The starting design is an 88-residue minibinder that lays its first strand alongside a strand of its target, a YolD-like protein from Bacillaceae.

Target sequence: MFEPKPVFTTKPVQSQIMPEIIKGMLDSIMDMKRVTKVDYLQTFDISISSNGKNTYINHSQEEPHFRKQLTLTNVNNTFKGTVFIIDDSKTITVMLAEEY

Starting binder: GPHELEILLYFKKGDTEEQKREKAEIFAKLLVKQFPDAVSDDPKEIEKLKKKLTEAFLNYLAKQKGGALVLISGKNAFKKLLNFVENQ

Binder E6 and L8 pair through their backbones with target T9 and V7. Binder Y10, K12 and L69 meet the target's helical surface from P19 to D31, while the binder's first helix covers target P4 and P6. All structures and binding effects here are computed, not measured.

With E6S and L69K, is predicted binding tightened or loosened? Loosened, by the look of it. Beforehand, binder E6 rests against target K11 and Q14, and binder L69 against target P19, I22 and K23. The variant cannot be placed reliably, and neither swap can be blamed alone.

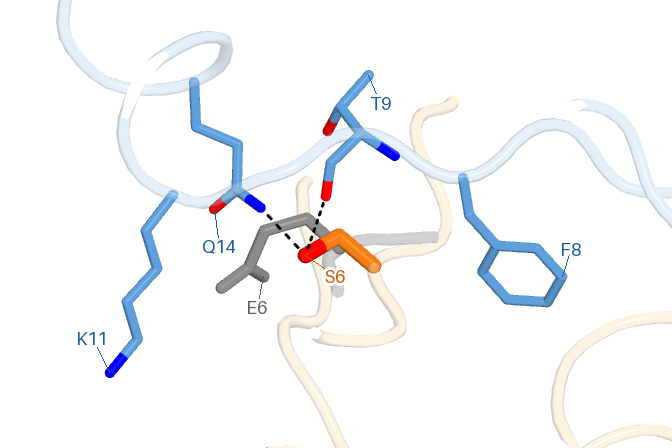
E6S, with the old side chain gray, the new one orange, and target F8, T9, K11 and Q14 blue. Dashes in these pictures mark polar contacts in a single prediction; the text counts only contacts that most of the models share.

Is the L5K and F11W variant predicted to bind worse than the start? Yes, worse. Binder loop residue L5 originally lies against target F8 and T10, while binder F11 only grazes target K23. Lysine may suit that aromatic neighbor poorly, but the new contacts are too uncertain to tell.

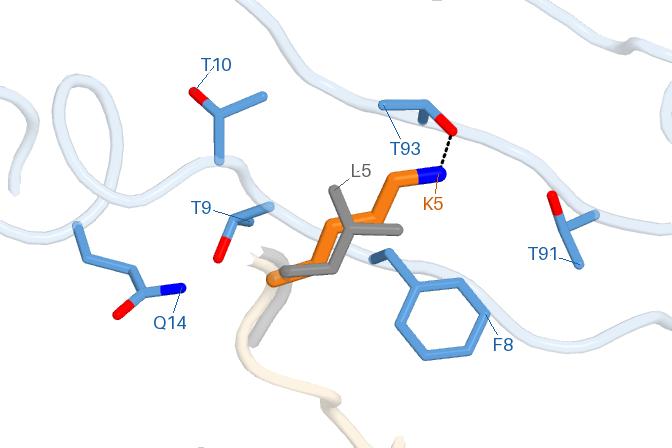
L5K near target F8, T9 and T10.

Do L8F and G66E make the modelled association less stable? Yes, it becomes less stable. In the start, binder L8 contacts target V7 and T9, and the backbone of binder loop residue G66 hydrogen-bonds to target K23. Both swaps add bulk, so crowding is possible, though no dependable structure shows it.

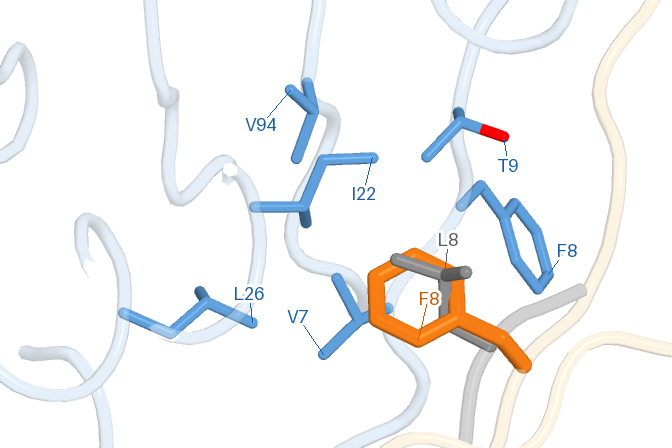
L8F among target V7, T9, I22 and L26.

Does E6G strengthen or weaken the predicted complex? It strengthens it greatly, giving the best design so far. Glycine keeps the backbone hydrogen bond to target T9 but gives up glutamate's packing against target K11 and Q14. Binder I26 gains contact with target P4, and binder E4 loses its backbone bond to target K11. Shedding the side chain may let the paired strands settle more comfortably.

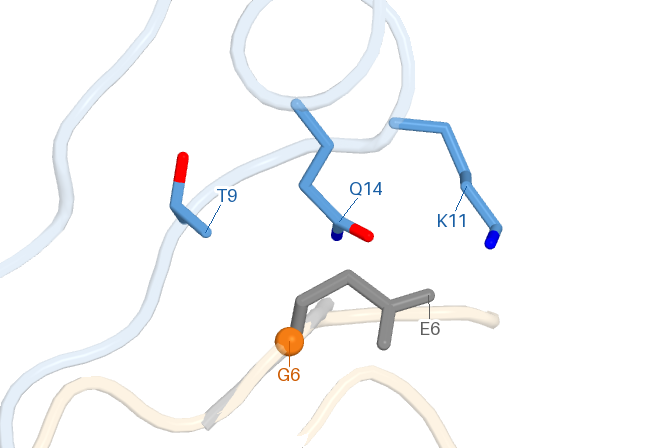
E6G beside target T9, K11 and Q14.

With K12I and E22M added to that design, is predicted binding tightened or loosened? Loosened, it appears. Isoleucine in the binder's loop still meets target M30 but loses lysine's contact with target D27 and salt bridge to D31. Methionine touches target P4, as glutamate does. The lost charge pair may contribute, though this round does not isolate it.

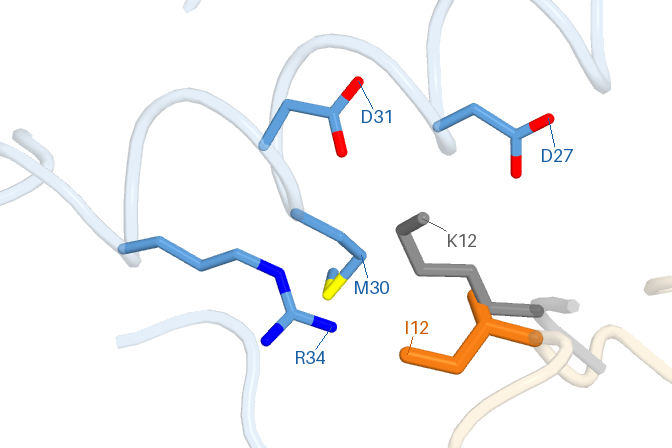
K12I with target D27, M30, D31 and R34.

Is the F11V and K29D variant expected to bind worse than the best design so far? No, it is better, and both swaps carry forward. Binder strand position 11 only brushes target K23 either way, and helix position 29 has no lasting target contact. Binder S73 gains a hydrogen bond to target Q14, but the swapped residues' own contacts do not explain the gain.

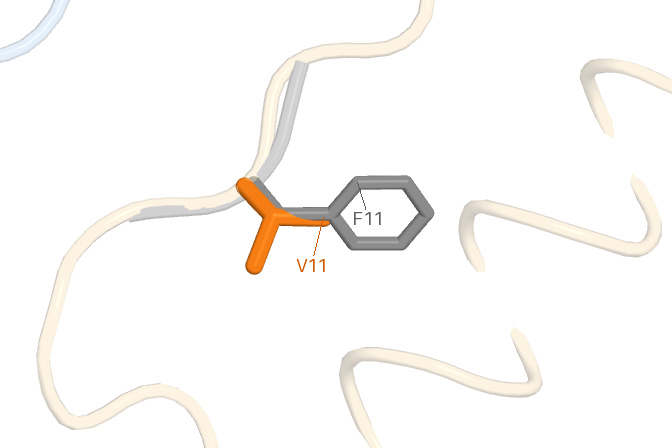
F11V, with no target residue close enough to draw.

Do K12R and L69M make the computed association less stable? Yes, less stable. Arginine forms salt bridges with target D27 and D31, still near the positive target R34, and methionine keeps leucine's partners. However, binder L8 loses its packing against target T9, as does binder Y10 against target K23. These shifts may outweigh the added charge pairing.

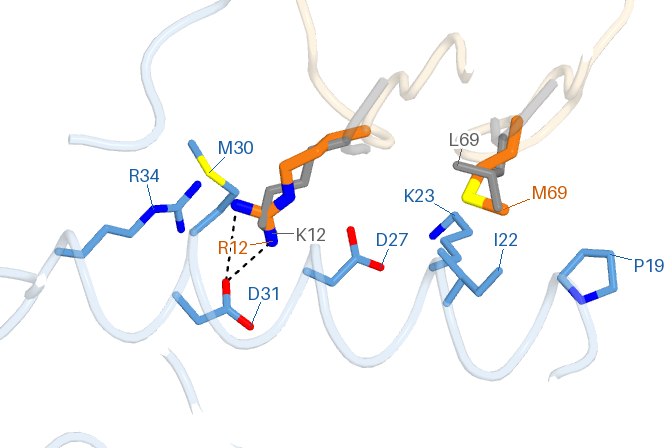
K12R and L69M with target P19, I22, K23, D27, D31 and R34.

Do L8Q and V11L strengthen or weaken the modelled complex? They weaken it greatly, leaving no trustworthy placement. Glutamine brings a polar group where binder L8 lies against target V7 and T9, and leucine enlarges a residue that hardly reaches target K23. Either could disturb the binder's pairing strand.

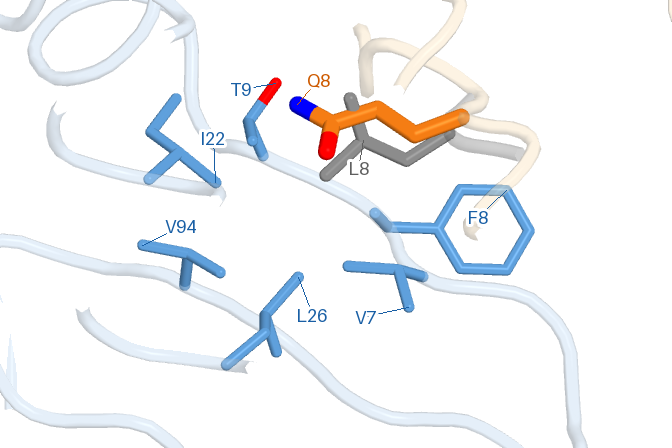
L8Q among target V7, T9, I22 and L26.

With L30A and G74D, is predicted binding tightened or loosened? Tightened, by the look of it, and both join the best design so far. In the binder's helix, alanine keeps leucine's contact with target P6 but no longer reaches F8. Aspartate skims target K11, where the loop glycine has no steady partner. Binder S73 trades its hydrogen bond to target Q14 for a backbone bond to K11. A small repositioning may be responsible, through either swap.

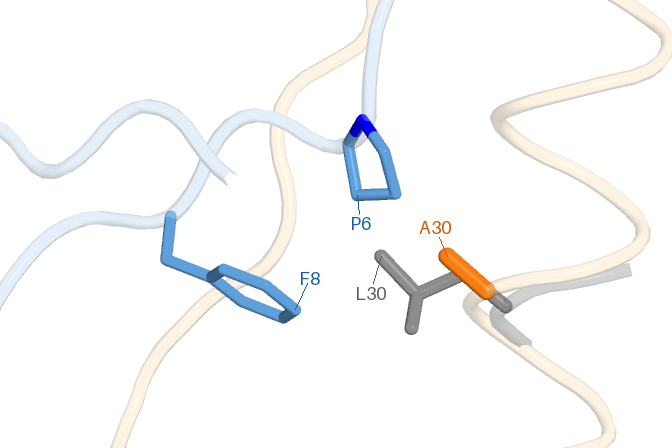
L30A beside target P6 and F8.

Is the K12A and E22I variant predicted to bind worse than the best design so far? No, they are comparable, and neither swap is kept. Alanine loses the salt bridge to target D31 and most contact with target M30, while isoleucine scarcely reaches target P4. The bridge therefore looks dispensable, and its loss alone probably does not explain the K12I round.

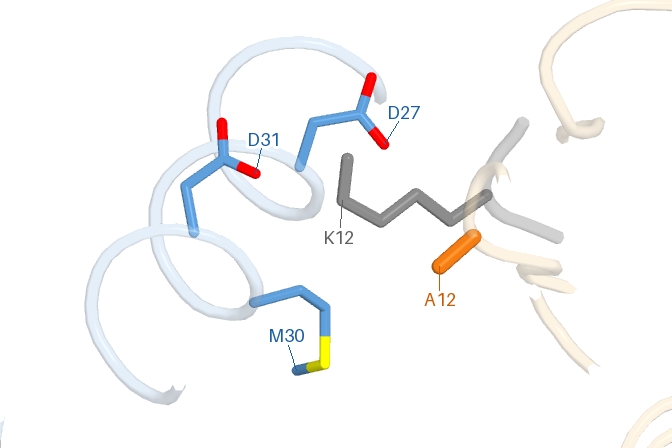
K12A with target D27, M30 and D31.

Do G6T and Y10W make the modelled association less stable? No, stability is about the same, and the pair is set aside. Threonine preserves the backbone bond to target T9 and adds contact with Q14. Tryptophan loses some of tyrosine's contacts but still covers target L26 and M30 and hydrogen-bonds to D27, suggesting that another polar aromatic can serve.

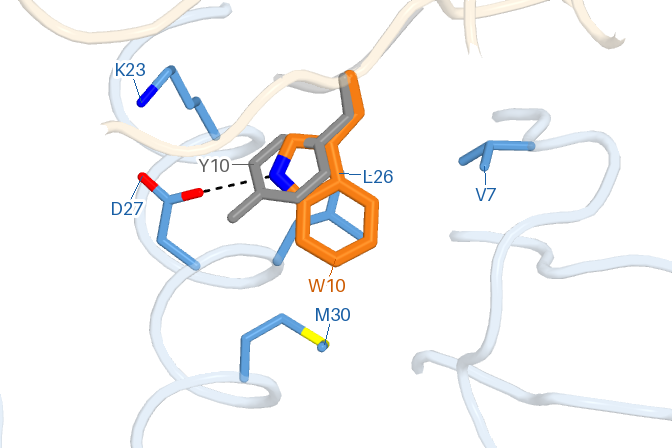
Y10W near target K23, L26, D27 and M30.

Do E4A and L69E strengthen or weaken the predicted complex? They do neither and are not kept. Binder loop position 4 remains peripheral. Glutamate, on the binder's second strand, retains target P19 and K23 but exchanges I22 for the like-charged E20, so a hydrophobic residue seems optional here.

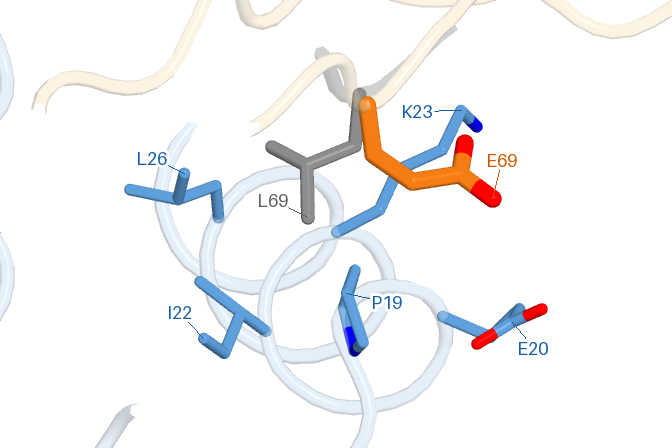
L69E beside target P19, E20, I22 and K23.

With Q34Y, is computed binding tightened or loosened? Seemingly neither, so glutamine stays. Tyrosine reaches from the binder's helix to lie against target F8, which glutamine only grazes. An added aromatic contact need not bring a net gain.

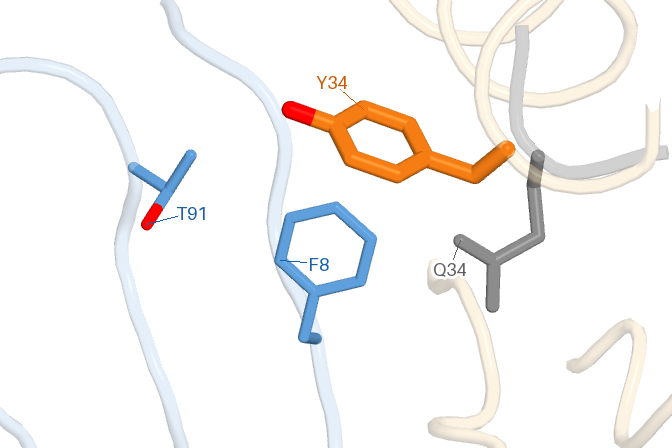
Q34Y near target F8 and T91.

Is the G66S variant expected to bind worse than the best design so far? No, they are comparable, and glycine stays. Both residues hydrogen-bond to target K23 through the backbone, which plausibly makes a small side chain immaterial.

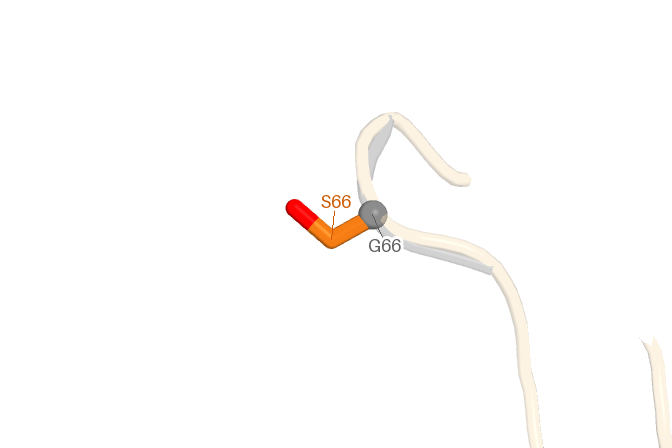
G66S, with no target residue near enough to show.

Do Y10L and S73A make the predicted association less stable? Yes, it becomes less stable. Leucine retains only target L26, losing tyrosine's packing against target K23, D27 and M30 and its hydrogen bonds to D27. Alanine preserves the backbone bond to target K11. The missing ring and hydroxyl are the likelier cause, although the swaps are not tested separately.

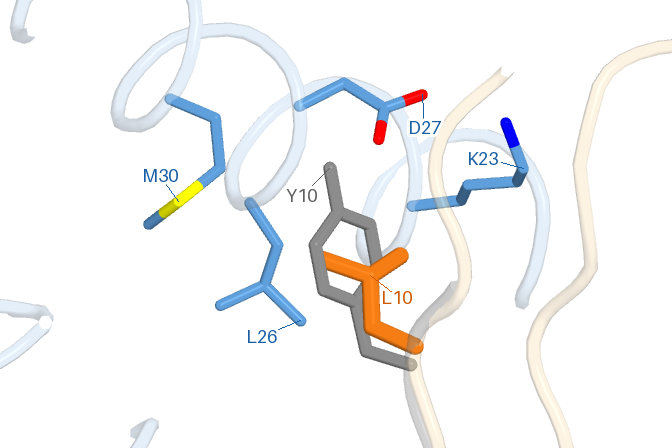
Y10L with target K23, L26, D27 and M30.

Does L5F strengthen or weaken the modelled complex? It does neither, so leucine remains. Both side chains lie against target F8 and T10, suggesting that leucine already supplies enough hydrophobic surface.

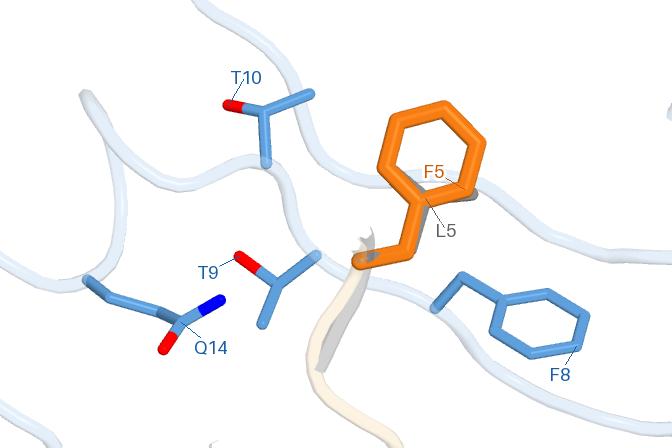
L5F beside target F8, T9, T10 and Q14.

With L8N and L69M, is predicted binding tightened or loosened? Seemingly neither, and the swaps are not carried forward. Asparagine keeps the backbone pairing and packing with target V7 and adds hydrogen bonds to V7 and T9, perhaps replacing leucine's packing against T9. Methionine adds target L26 to leucine's partners. Its tolerance here hints that L69M alone does not account for the setback with K12R.

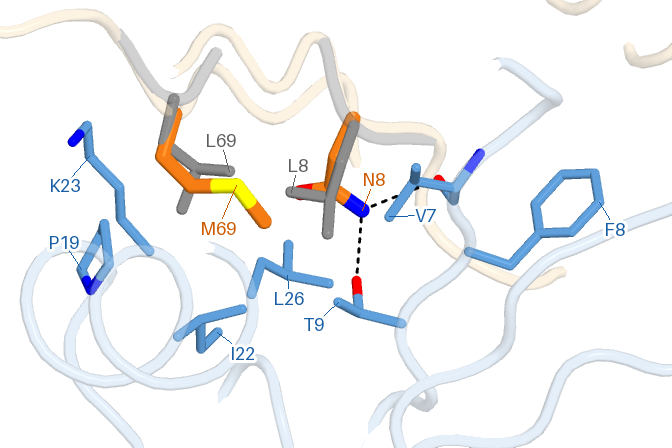
L8N and L69M with target V7, T9, P19, I22, K23 and L26.

The best design overall carries E6G, F11V, K29D, L30A and G74D, and is predicted to bind far better than the start.

Its sequence: GPHELGILLYVKKGDTEEQKREKAEIFADALVKQFPDAVSDDPKEIEKLKKKLTEAFLNYLAKQKGGALVLISDKNAFKKLLNFVENQ

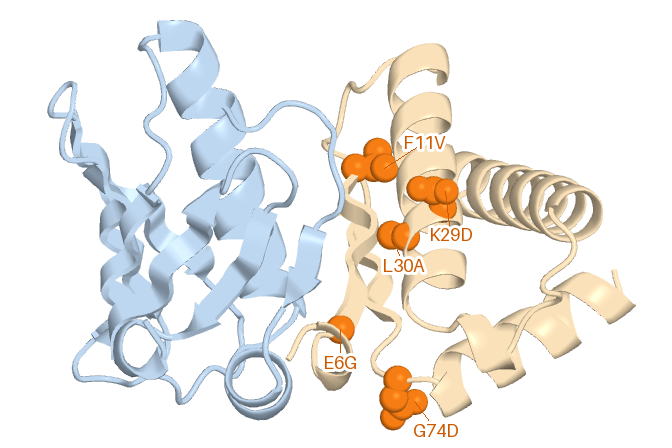
The whole final complex, with the target pale blue, the binder pale orange, and side chains that differ from the start as orange spheres.

For this target, the predictions favor a binder strand whose positions 6 and 8 pair with target T9 and V7, with hydrophobic binder residues 5 and 7 against target F8. Glycine in place of glutamate at 6 is the clearest gain, though threonine is tolerated alongside Y10W. Position 8 accepts leucine or, alongside L69M, asparagine. Position 10 appears to want an aromatic that covers target L26 and M30 and hydrogen-bonds to D27.

Around this core, binder E22, I26 and A30 cover target P4 to P6, while binder K12 and L69 meet the helical surface but seem replaceable in some combinations. F11V with K29D, and L30A with G74D, are supported only as pairs. The predictions argue most strongly against L8Q with V11L, and advise caution with binder lysine at 5 or 69, serine at 6, phenylalanine at 8, leucine at 10, tryptophan at 11, isoleucine or arginine at 12, and glutamate at 66, each seen only beside another swap.